Designing a minibinder against a bacterial acylphosphatase

The target is a bacterial acylphosphatase: MNVDAFEVRVRGRVHGVCFRASTRRAAPELGLVGWVRDEADGSVAMHVHGPPGALEQFQAWTHRGPPGARVDTVEVASVAVESRLETFEVRR

The starting minibinder is: RRRRSYDELSPEERAEVRAELEELLAELRREIAEVRRTIPPSPELQAILDHYRHIAEDLARDEEADVDDARFALRQIRAVRAQ

This is the structural model for those sequences.
């Protein structure tokens, strides 16, 4: 099975709009593991592992975000797979 | 409007934040129920209501839940009713 890992960073009206909790639901529905965190600069950072097709669907979701968010930019970078991640979690 | 992290709060401050959160979540759950009862269902409406119902469940279980998320969710559901 092919597994990739990406870091995704979104900017816009993304804090205080339930982005983290929404990601915790969206990513596992696609079979992805990883984490999401609010950043001090106003962005939301995500680290996701899983099959390339699921990652593509997840990236598409991040361009929309949860209902009520406005996502202005999405930055994506390939990163090393973290083999120890077993769930998707919200980090602080 | 800087918010202090959960670790920076006194026990009394944590209790106040939790009480505010629980009040907001109770109101959010009531508003969701009202929308279900009074606005004709659609796939789009149902998705929004399910989304915020799950958010309410997650925030209720999260010791460090962000009150701003609960406030936002309540505003979104109220905006649905005002249409």
């Amino acid at each position: 099975m092919n597994v990739d890992a990406f870091e995704v960073r979104v900017r816009g009206r993304v804090h205080g709009v339930c982005f983290r909790a929404s990601t915790r639901r969206a990513a596992p529905e696609l079979g992805l593991v990883g984490w999401v965190r609010d950043e001090a600069d106003g962005s939301v950072a995500m680290h996701v592992h899983g099959p390339p097709g699921a990652l593509e669907q997840f990236q598409a979701w991040t361009h929309r975000g949860p209902p009520g968010a406005r996502v202005d930019t999405v930055e994506v970078a390939s990163v090393a797979v973290e083999s120890r991640l077993e769930t998707f979690e919200v980090r602080r | 409007r800087r918010r202090r992290s959960y670790d920076e709060l006194s026990p009394e401050e944590r209790a106040e934040v939790r009480a505010e959160l629980e009040e907001l979540l109770a109101e959010l759950r009531r508003e969701i129920a009202e929308v279900r009862r009074t606005i004709p269902p659609s796939p789009e409406l149902q998705a929004i209501l399910d989304h915020y119902r799950h958010i309410a469940e997650d925030l209720a279980r999260d010791e460090e839940a962000d009150v701003d998320d609960a406030r936002f969710a309540l505003r979104q559901i109220r905006a649905v009713r005002a249409q």

All structures and effects on binding described here come from computer prediction, so they are plausible guesses rather than measurements.

Q: What happens when phenylalanine 72, in the binder's third helix, is changed to tyrosine?

A: Predicted binding is weaker. Phe72 rests against target loop residues Val17 and Gly68, whereas the tyrosine design cannot be placed reliably on the target. The added hydroxyl may be hard to accommodate there. The starting design remains the reference, the best so far, on which each new design is built.

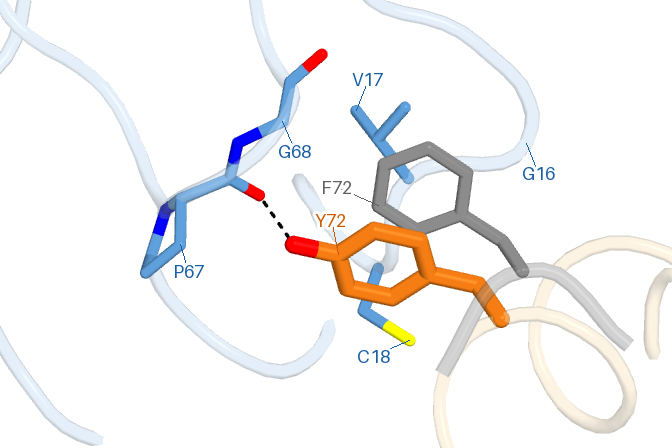
Phenylalanine 72 to tyrosine near target Val17 and Gly68, with the old side chain in gray, the new one in orange and target residues in blue. Here and below, any dashes link polar atoms that lie close in one sampled model; the description keeps to bonds found in a majority of the models.

Q: How does the binder fare with histidine 54 to tyrosine, in its second helix, and aspartate 62 to glutamate, in the following loop?

A: Predicted binding is much stronger. Tyr54 lies against target Arg25 as histidine did, though without histidine's hydrogen bond. Asp62 had no lasting contact, but the longer Glu62 forms a salt bridge with target Arg24. The binder's Asp58 also settles against target Ala21. Either mutation could account for the gain, and both enter the new reference.

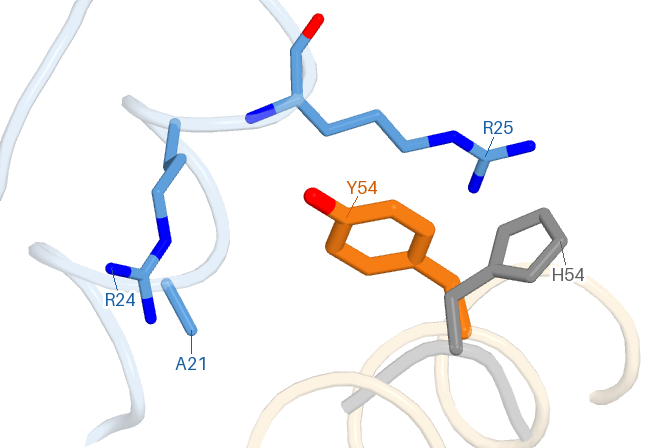
Histidine 54 to tyrosine, with target Ala21, Arg24 and Arg25.

Q: What about isoleucine 55 to alanine, in the second helix, together with glutamate 64 to aspartate, in the loop?

A: The pair is predicted to be severely damaging. Ile55 covers target Cys18 and Ala21, which alanine hardly reaches. The binder's Asp58 also leaves target Ala21 and gains a salt bridge with target Arg25. Since Asp64 preserves glutamate's packing and salt bridge with target Arg92, lost hydrophobic contact at position 55 is the likelier cause. Neither mutation is kept.

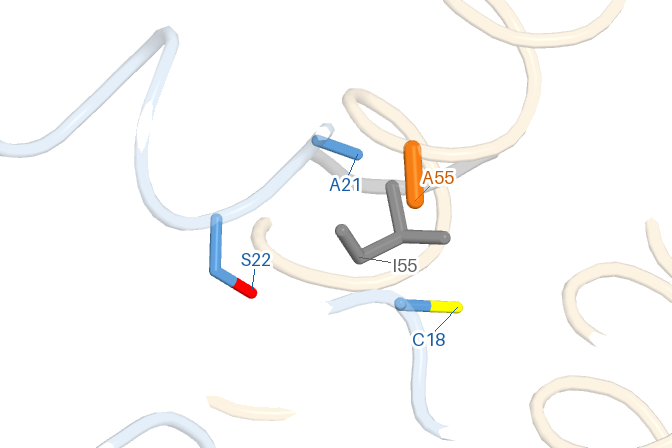
Isoleucine 55 to alanine, with target Cys18, Ala21 and Ser22.

Q: What does tyrosine 54 to leucine do on its own?

A: It makes predicted binding much weaker. Leucine still touches target Arg25, but the binder's Asp58 gives up target Ala21 and Arg24 and pairs with Arg25 instead. Tyrosine's broad ring may hold that arginine in a way that suits the neighboring contacts. Tyr54 stays.

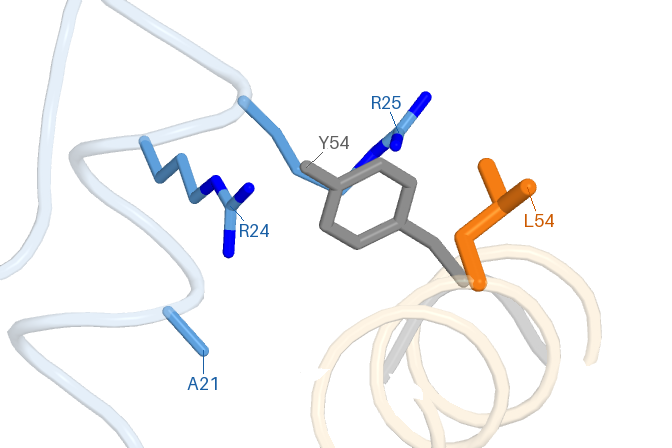
Tyrosine 54 to leucine, with target Ala21, Arg24 and Arg25.

Q: Suppose histidine 51 to glutamine, in the second helix, is combined with phenylalanine 72 to leucine?

A: Predicted binding falls steeply. In the reference, His51 meets target Pro67, and Phe72 spreads over target Gly16, Val17 and Gly68. With both rings gone, no dependable arrangement of the complex emerges. Flat rings suit proline and the exposed backbone of glycine, but the two losses cannot be separated. Both mutations are dropped.

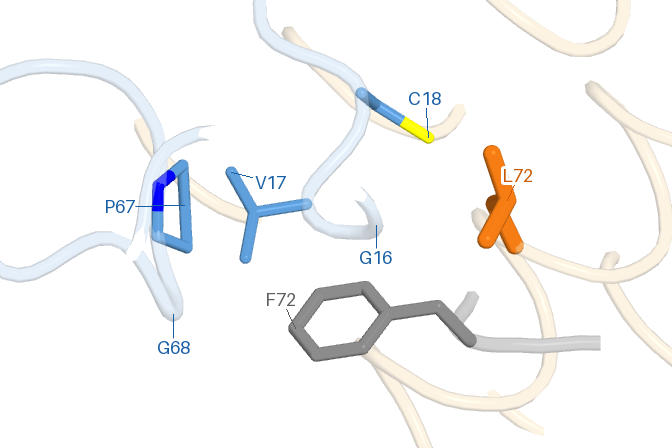
Phenylalanine 72 to leucine, with target Gly16, Val17 and Gly68.

Q: And aspartate 58 to glutamine, in the second helix, with phenylalanine 72 to tryptophan?

A: This design is predicted to bind more weakly. Asp58 sits against target Ala21 and forms a salt bridge with target Arg24, while neutral glutamine only grazes Arg24. Tryptophan keeps phenylalanine's contacts and extends to target Arg13. The lost charge pair is a plausible cause, although the larger ring may carry its own cost. The reference is unchanged.

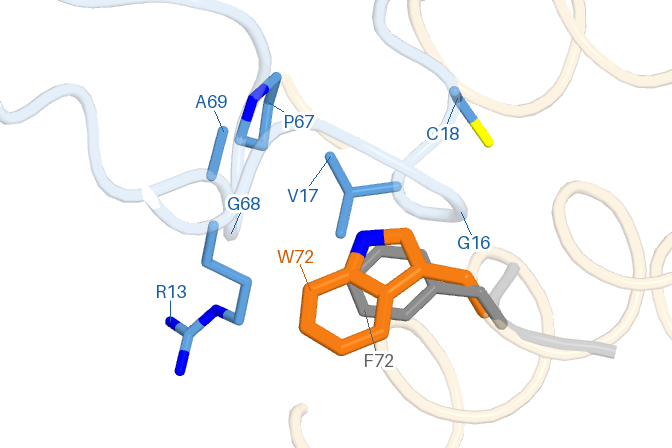
Phenylalanine 72 to tryptophan, with target Arg13, Gly16, Val17 and Gly68.

Q: What is the effect of arginine 3 to serine, near the binder's N-terminus?

A: The mutation is predicted to be tolerated, with essentially no change in binding. Neither side chain makes a persistent contact with the target, which probably explains the indifference. The reference keeps Arg3.

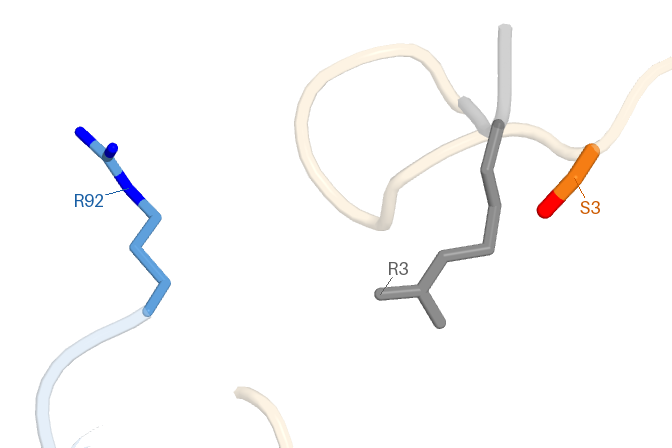
Arginine 3 to serine, shown with target Arg92.

Q: How does tyrosine 54 to histidine fare alongside aspartate 66 to phenylalanine, in the loop before the third helix?

A: Predicted binding is weaker. Phe66 lies against target Arg20 and Val90, and the binder's Asp7 now touches target Arg92, but the salt bridge from Asp66 to target Arg20 is gone. His54 still contacts target Arg25, yet the binder's Asp58 switches from target Ala21 and Arg24 to Arg25, as it did with Leu54. Either mutation may contribute, and neither is retained.

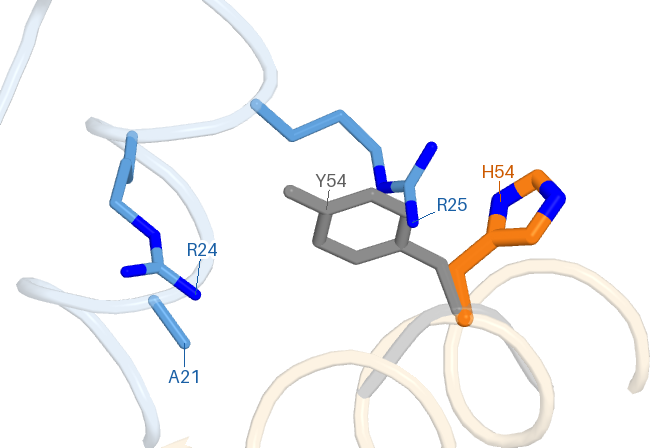
Tyrosine 54 to histidine, with target Ala21, Arg24 and Arg25.

Q: What follows from aspartate 58 to isoleucine plus aspartate 69 to isoleucine, in the third helix?

A: Together they are predicted to be highly damaging, and the binder's position becomes uncertain. In the reference, Asp69 nestles against target Cys18, accepts a hydrogen bond from its backbone and forms a salt bridge with target Arg20. Asp58 pairs with target Arg24. Isoleucine can supply none of these polar interactions, so both sites probably suffer. The aspartates stay.

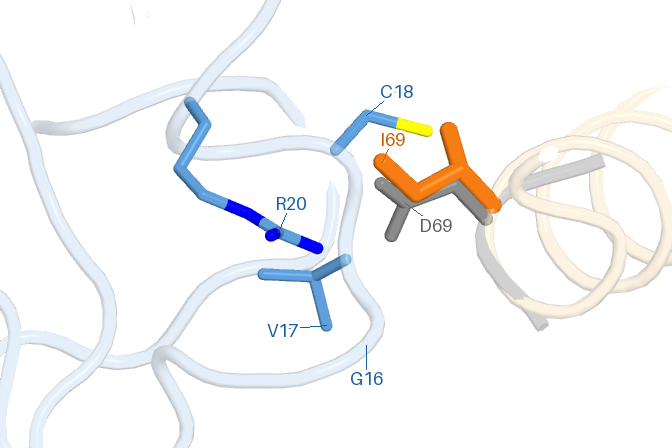
Aspartate 69 to isoleucine, with the variant laid onto the earlier design's pose beside target Gly16, Val17, Cys18 and Arg20.

Q: What about aspartate 69 to glutamine alone?

A: Predicted binding is far weaker, with no trustworthy placement of the binder. Glutamine can form hydrogen bonds, but it is longer and uncharged. This suggests that the site needs a compact negative group to engage the target's Cys18 backbone and Arg20 together. Asp69 is retained.

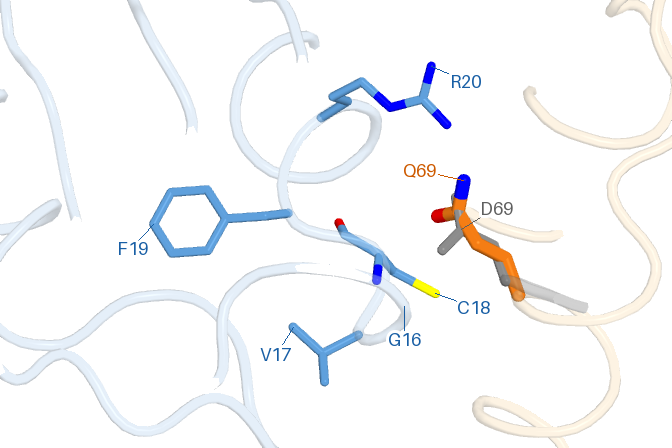
Aspartate 69 to glutamine, with target residues Gly16 through Arg20.

Q: What if aspartate 69 to alanine comes with phenylalanine 72 to glutamate?

A: The combination is predicted to be very damaging, and the complex has no well-defined arrangement. Alanine removes the carboxylate that engages target Cys18 and Arg20, while glutamate puts a charge where a ring covered target Gly16, Val17 and Gly68. An acid one helical turn away apparently cannot stand in for Asp69, at least at the cost of that ring. Both mutations are discarded.

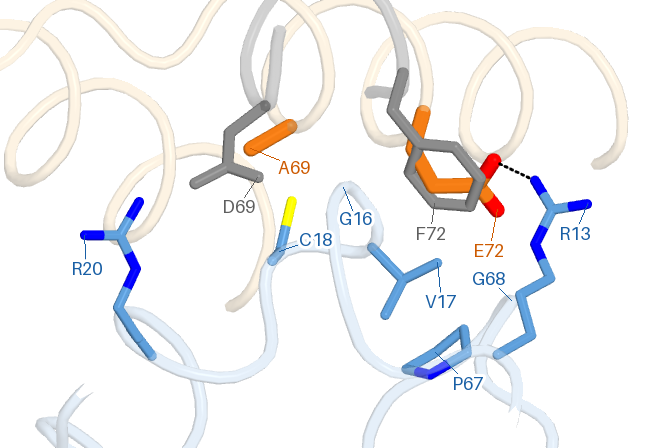
Phenylalanine 72 to glutamate and aspartate 69 to alanine, with target Gly16, Val17, Cys18, Arg20 and Gly68.

Q: How does histidine 51 to leucine affect the design?

A: Predicted binding is stronger. Both side chains rest on target Pro67, so a change of partner does not explain the gain. Nonpolar leucine may simply match proline's hydrocarbon ring better than polar histidine does. The design with Leu51 becomes the reference.

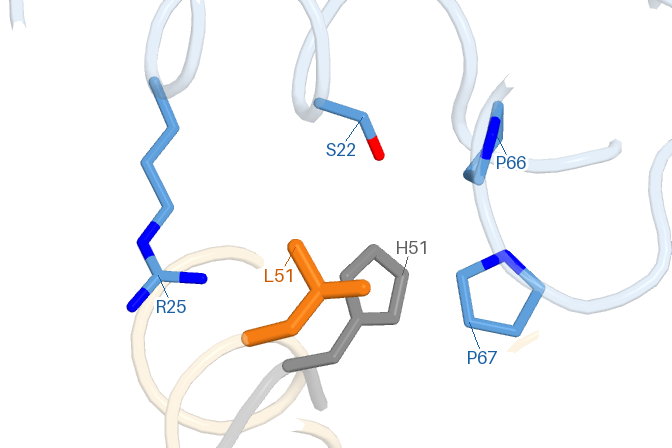
Histidine 51 to leucine, with target Ser22, Arg25, Pro66 and Pro67.

Q: What comes of leucine 51 to tryptophan with alanine 73 to leucine, in the third helix?

A: Predicted binding drops sharply. Trp51 still meets target Pro67, and Leu73 presses on target Cys18, which alanine only brushed. The contacts alone do not account for the decline, though one or both larger side chains may crowd the interface. The reference keeps Leu51 and Ala73.

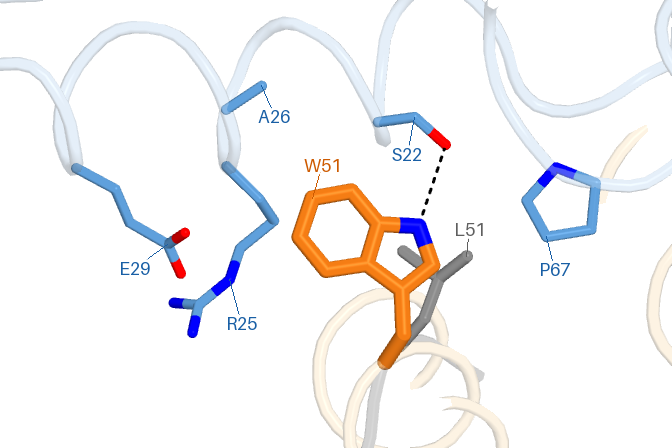
Leucine 51 to tryptophan, with target Ser22, Arg25 and Pro67.

Q: What does aspartate 68 to glutamate, in the third helix, do?

A: It leaves predicted binding about the same. Either acid only skims target Gly16, so the extra length seems to find nothing useful. Asp68 stays in the reference.

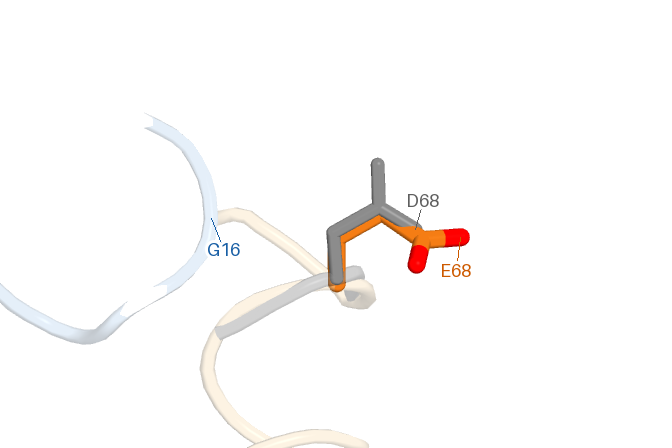
Aspartate 68 to glutamate, with target Gly16.

Q: What about isoleucine 39 to arginine, in the loop before the second helix, and alanine 47 to glutamate, within that helix?

A: The pair is predicted to be advantageous. Ala47 scarcely reaches target Arg25, whereas Glu47 forms a salt bridge with it. Position 39 has no stable target contact before or after. The new charge pair is the more evident explanation, although an indirect effect of Arg39 cannot be excluded. Both mutations join the reference.

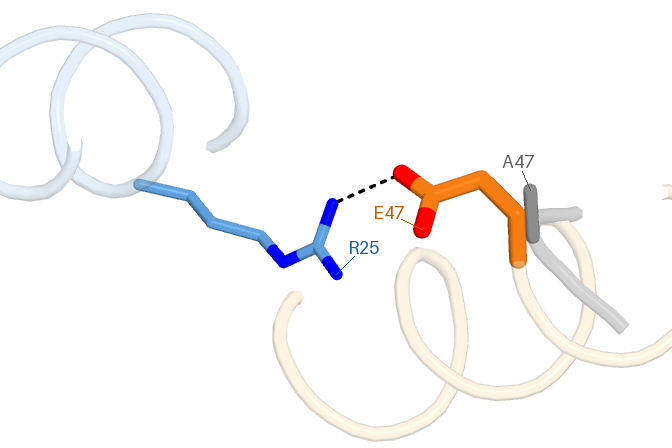
Alanine 47 to glutamate, with target Arg25.

Q: How does the binder respond to glutamate 62 to tryptophan?

A: Predicted binding is much weaker. The salt bridge to target Arg24 disappears, tryptophan leans on target Arg92, and the binder shifts. Its Tyr54 gains contact with target Ala21, but Leu51, Ile55 and Asp58 come away from target Arg25, Cys18 and Ala21, respectively. Trading the charge for a bulky ring seems to unsettle the whole second helix. Glu62 is kept.

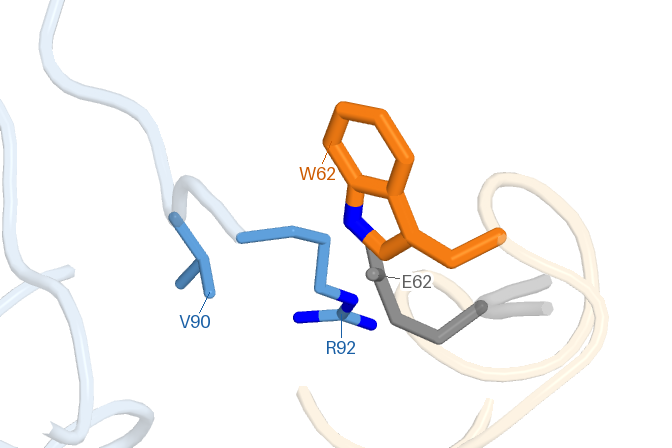
Glutamate 62 to tryptophan, with the old binder laid onto the new pose beside target Val90 and Arg92.

Q: What happens with glutamate 62 to aspartate and aspartate 69 to alanine?

A: These mutations are predicted to be strongly damaging. The shorter Asp62 pairs with target Arg92 instead of Arg24. Ala69 makes only glancing contact with target Cys18, losing aspartate's hydrogen bonds to the backbone of target Val17 and Cys18 and its salt bridge to target Arg20. The binder's Arg75 no longer sits near the like-charged target Arg13, but any relief is evidently too small. Both mutations could be costly, and the reference stands.

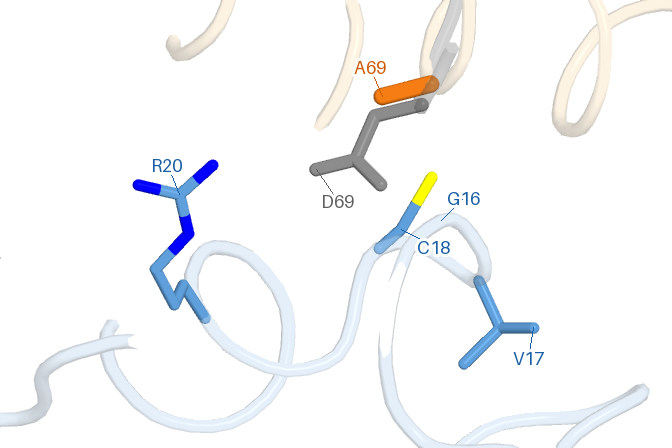
Aspartate 69 to alanine, with target Gly16, Val17, Cys18 and Arg20.

Q: And aspartate 69 to proline?

A: Binding is predicted to be far weaker, and the binder finds no convincing position. Proline has no carboxylate for the target's loop backbone or Arg20, and it may also distort the third helix. The missing carboxylate is common to every replacement tried here, making it the simplest explanation. Asp69 remains.

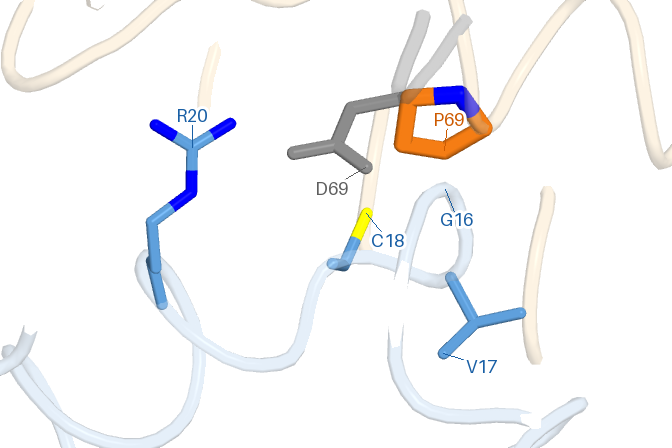
Aspartate 69 to proline, with target Gly16, Val17, Cys18 and Arg20.

The best design overall carries isoleucine 39 to arginine, alanine 47 to glutamate, histidine 51 to leucine, histidine 54 to tyrosine and aspartate 62 to glutamate. Its predicted binding is much stronger than that of the starting design, and its interface is modelled with confidence.

Its sequence is: RRRRSYDELSPEERAEVRAELEELLAELRREIAEVRRTRPPSPELQEILDLYRYIAEDLAREEEADVDDARFALRQIRAVRAQ

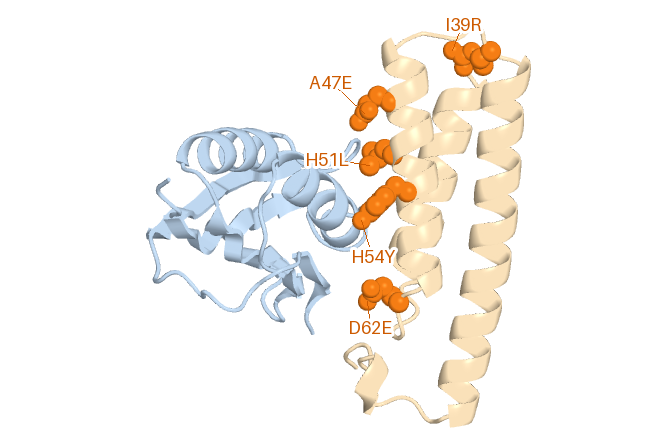
The whole final complex, with the target in pale blue, the binder in pale orange and side chains that differ from the start as orange spheres.

For this arginine-rich target surface, the predictions favor well-placed acids around a modest hydrophobic patch. The clearest preference is for the binder's Asp69, which engages both the backbone of target Val17 and Cys18 and the charge of target Arg20. The binder's Asp66 also pairs with target Arg20, Asp58 and Glu62 with target Arg24, Glu47 with target Arg25, and Glu64 with target Arg92.

For packing, the predictions favor leucine at binder position 51 against target Pro67 and Arg25, tyrosine at 54 against target Arg25, isoleucine at 55 over target Cys18 and Ala21, and phenylalanine at 72 on target Gly16, Val17 and Gly68. Binder positions 3 and 68 tolerate the mutations tried.

The predictions argue against replacing Asp69, or putting leucine at binder position 54, tryptophan at 62 or tyrosine at 72. With less certainty, because the mutations came in pairs, they also discourage shrinking the binder's Ile55, removing its charges at 58 and 66, and adding bulk at 51 and 73.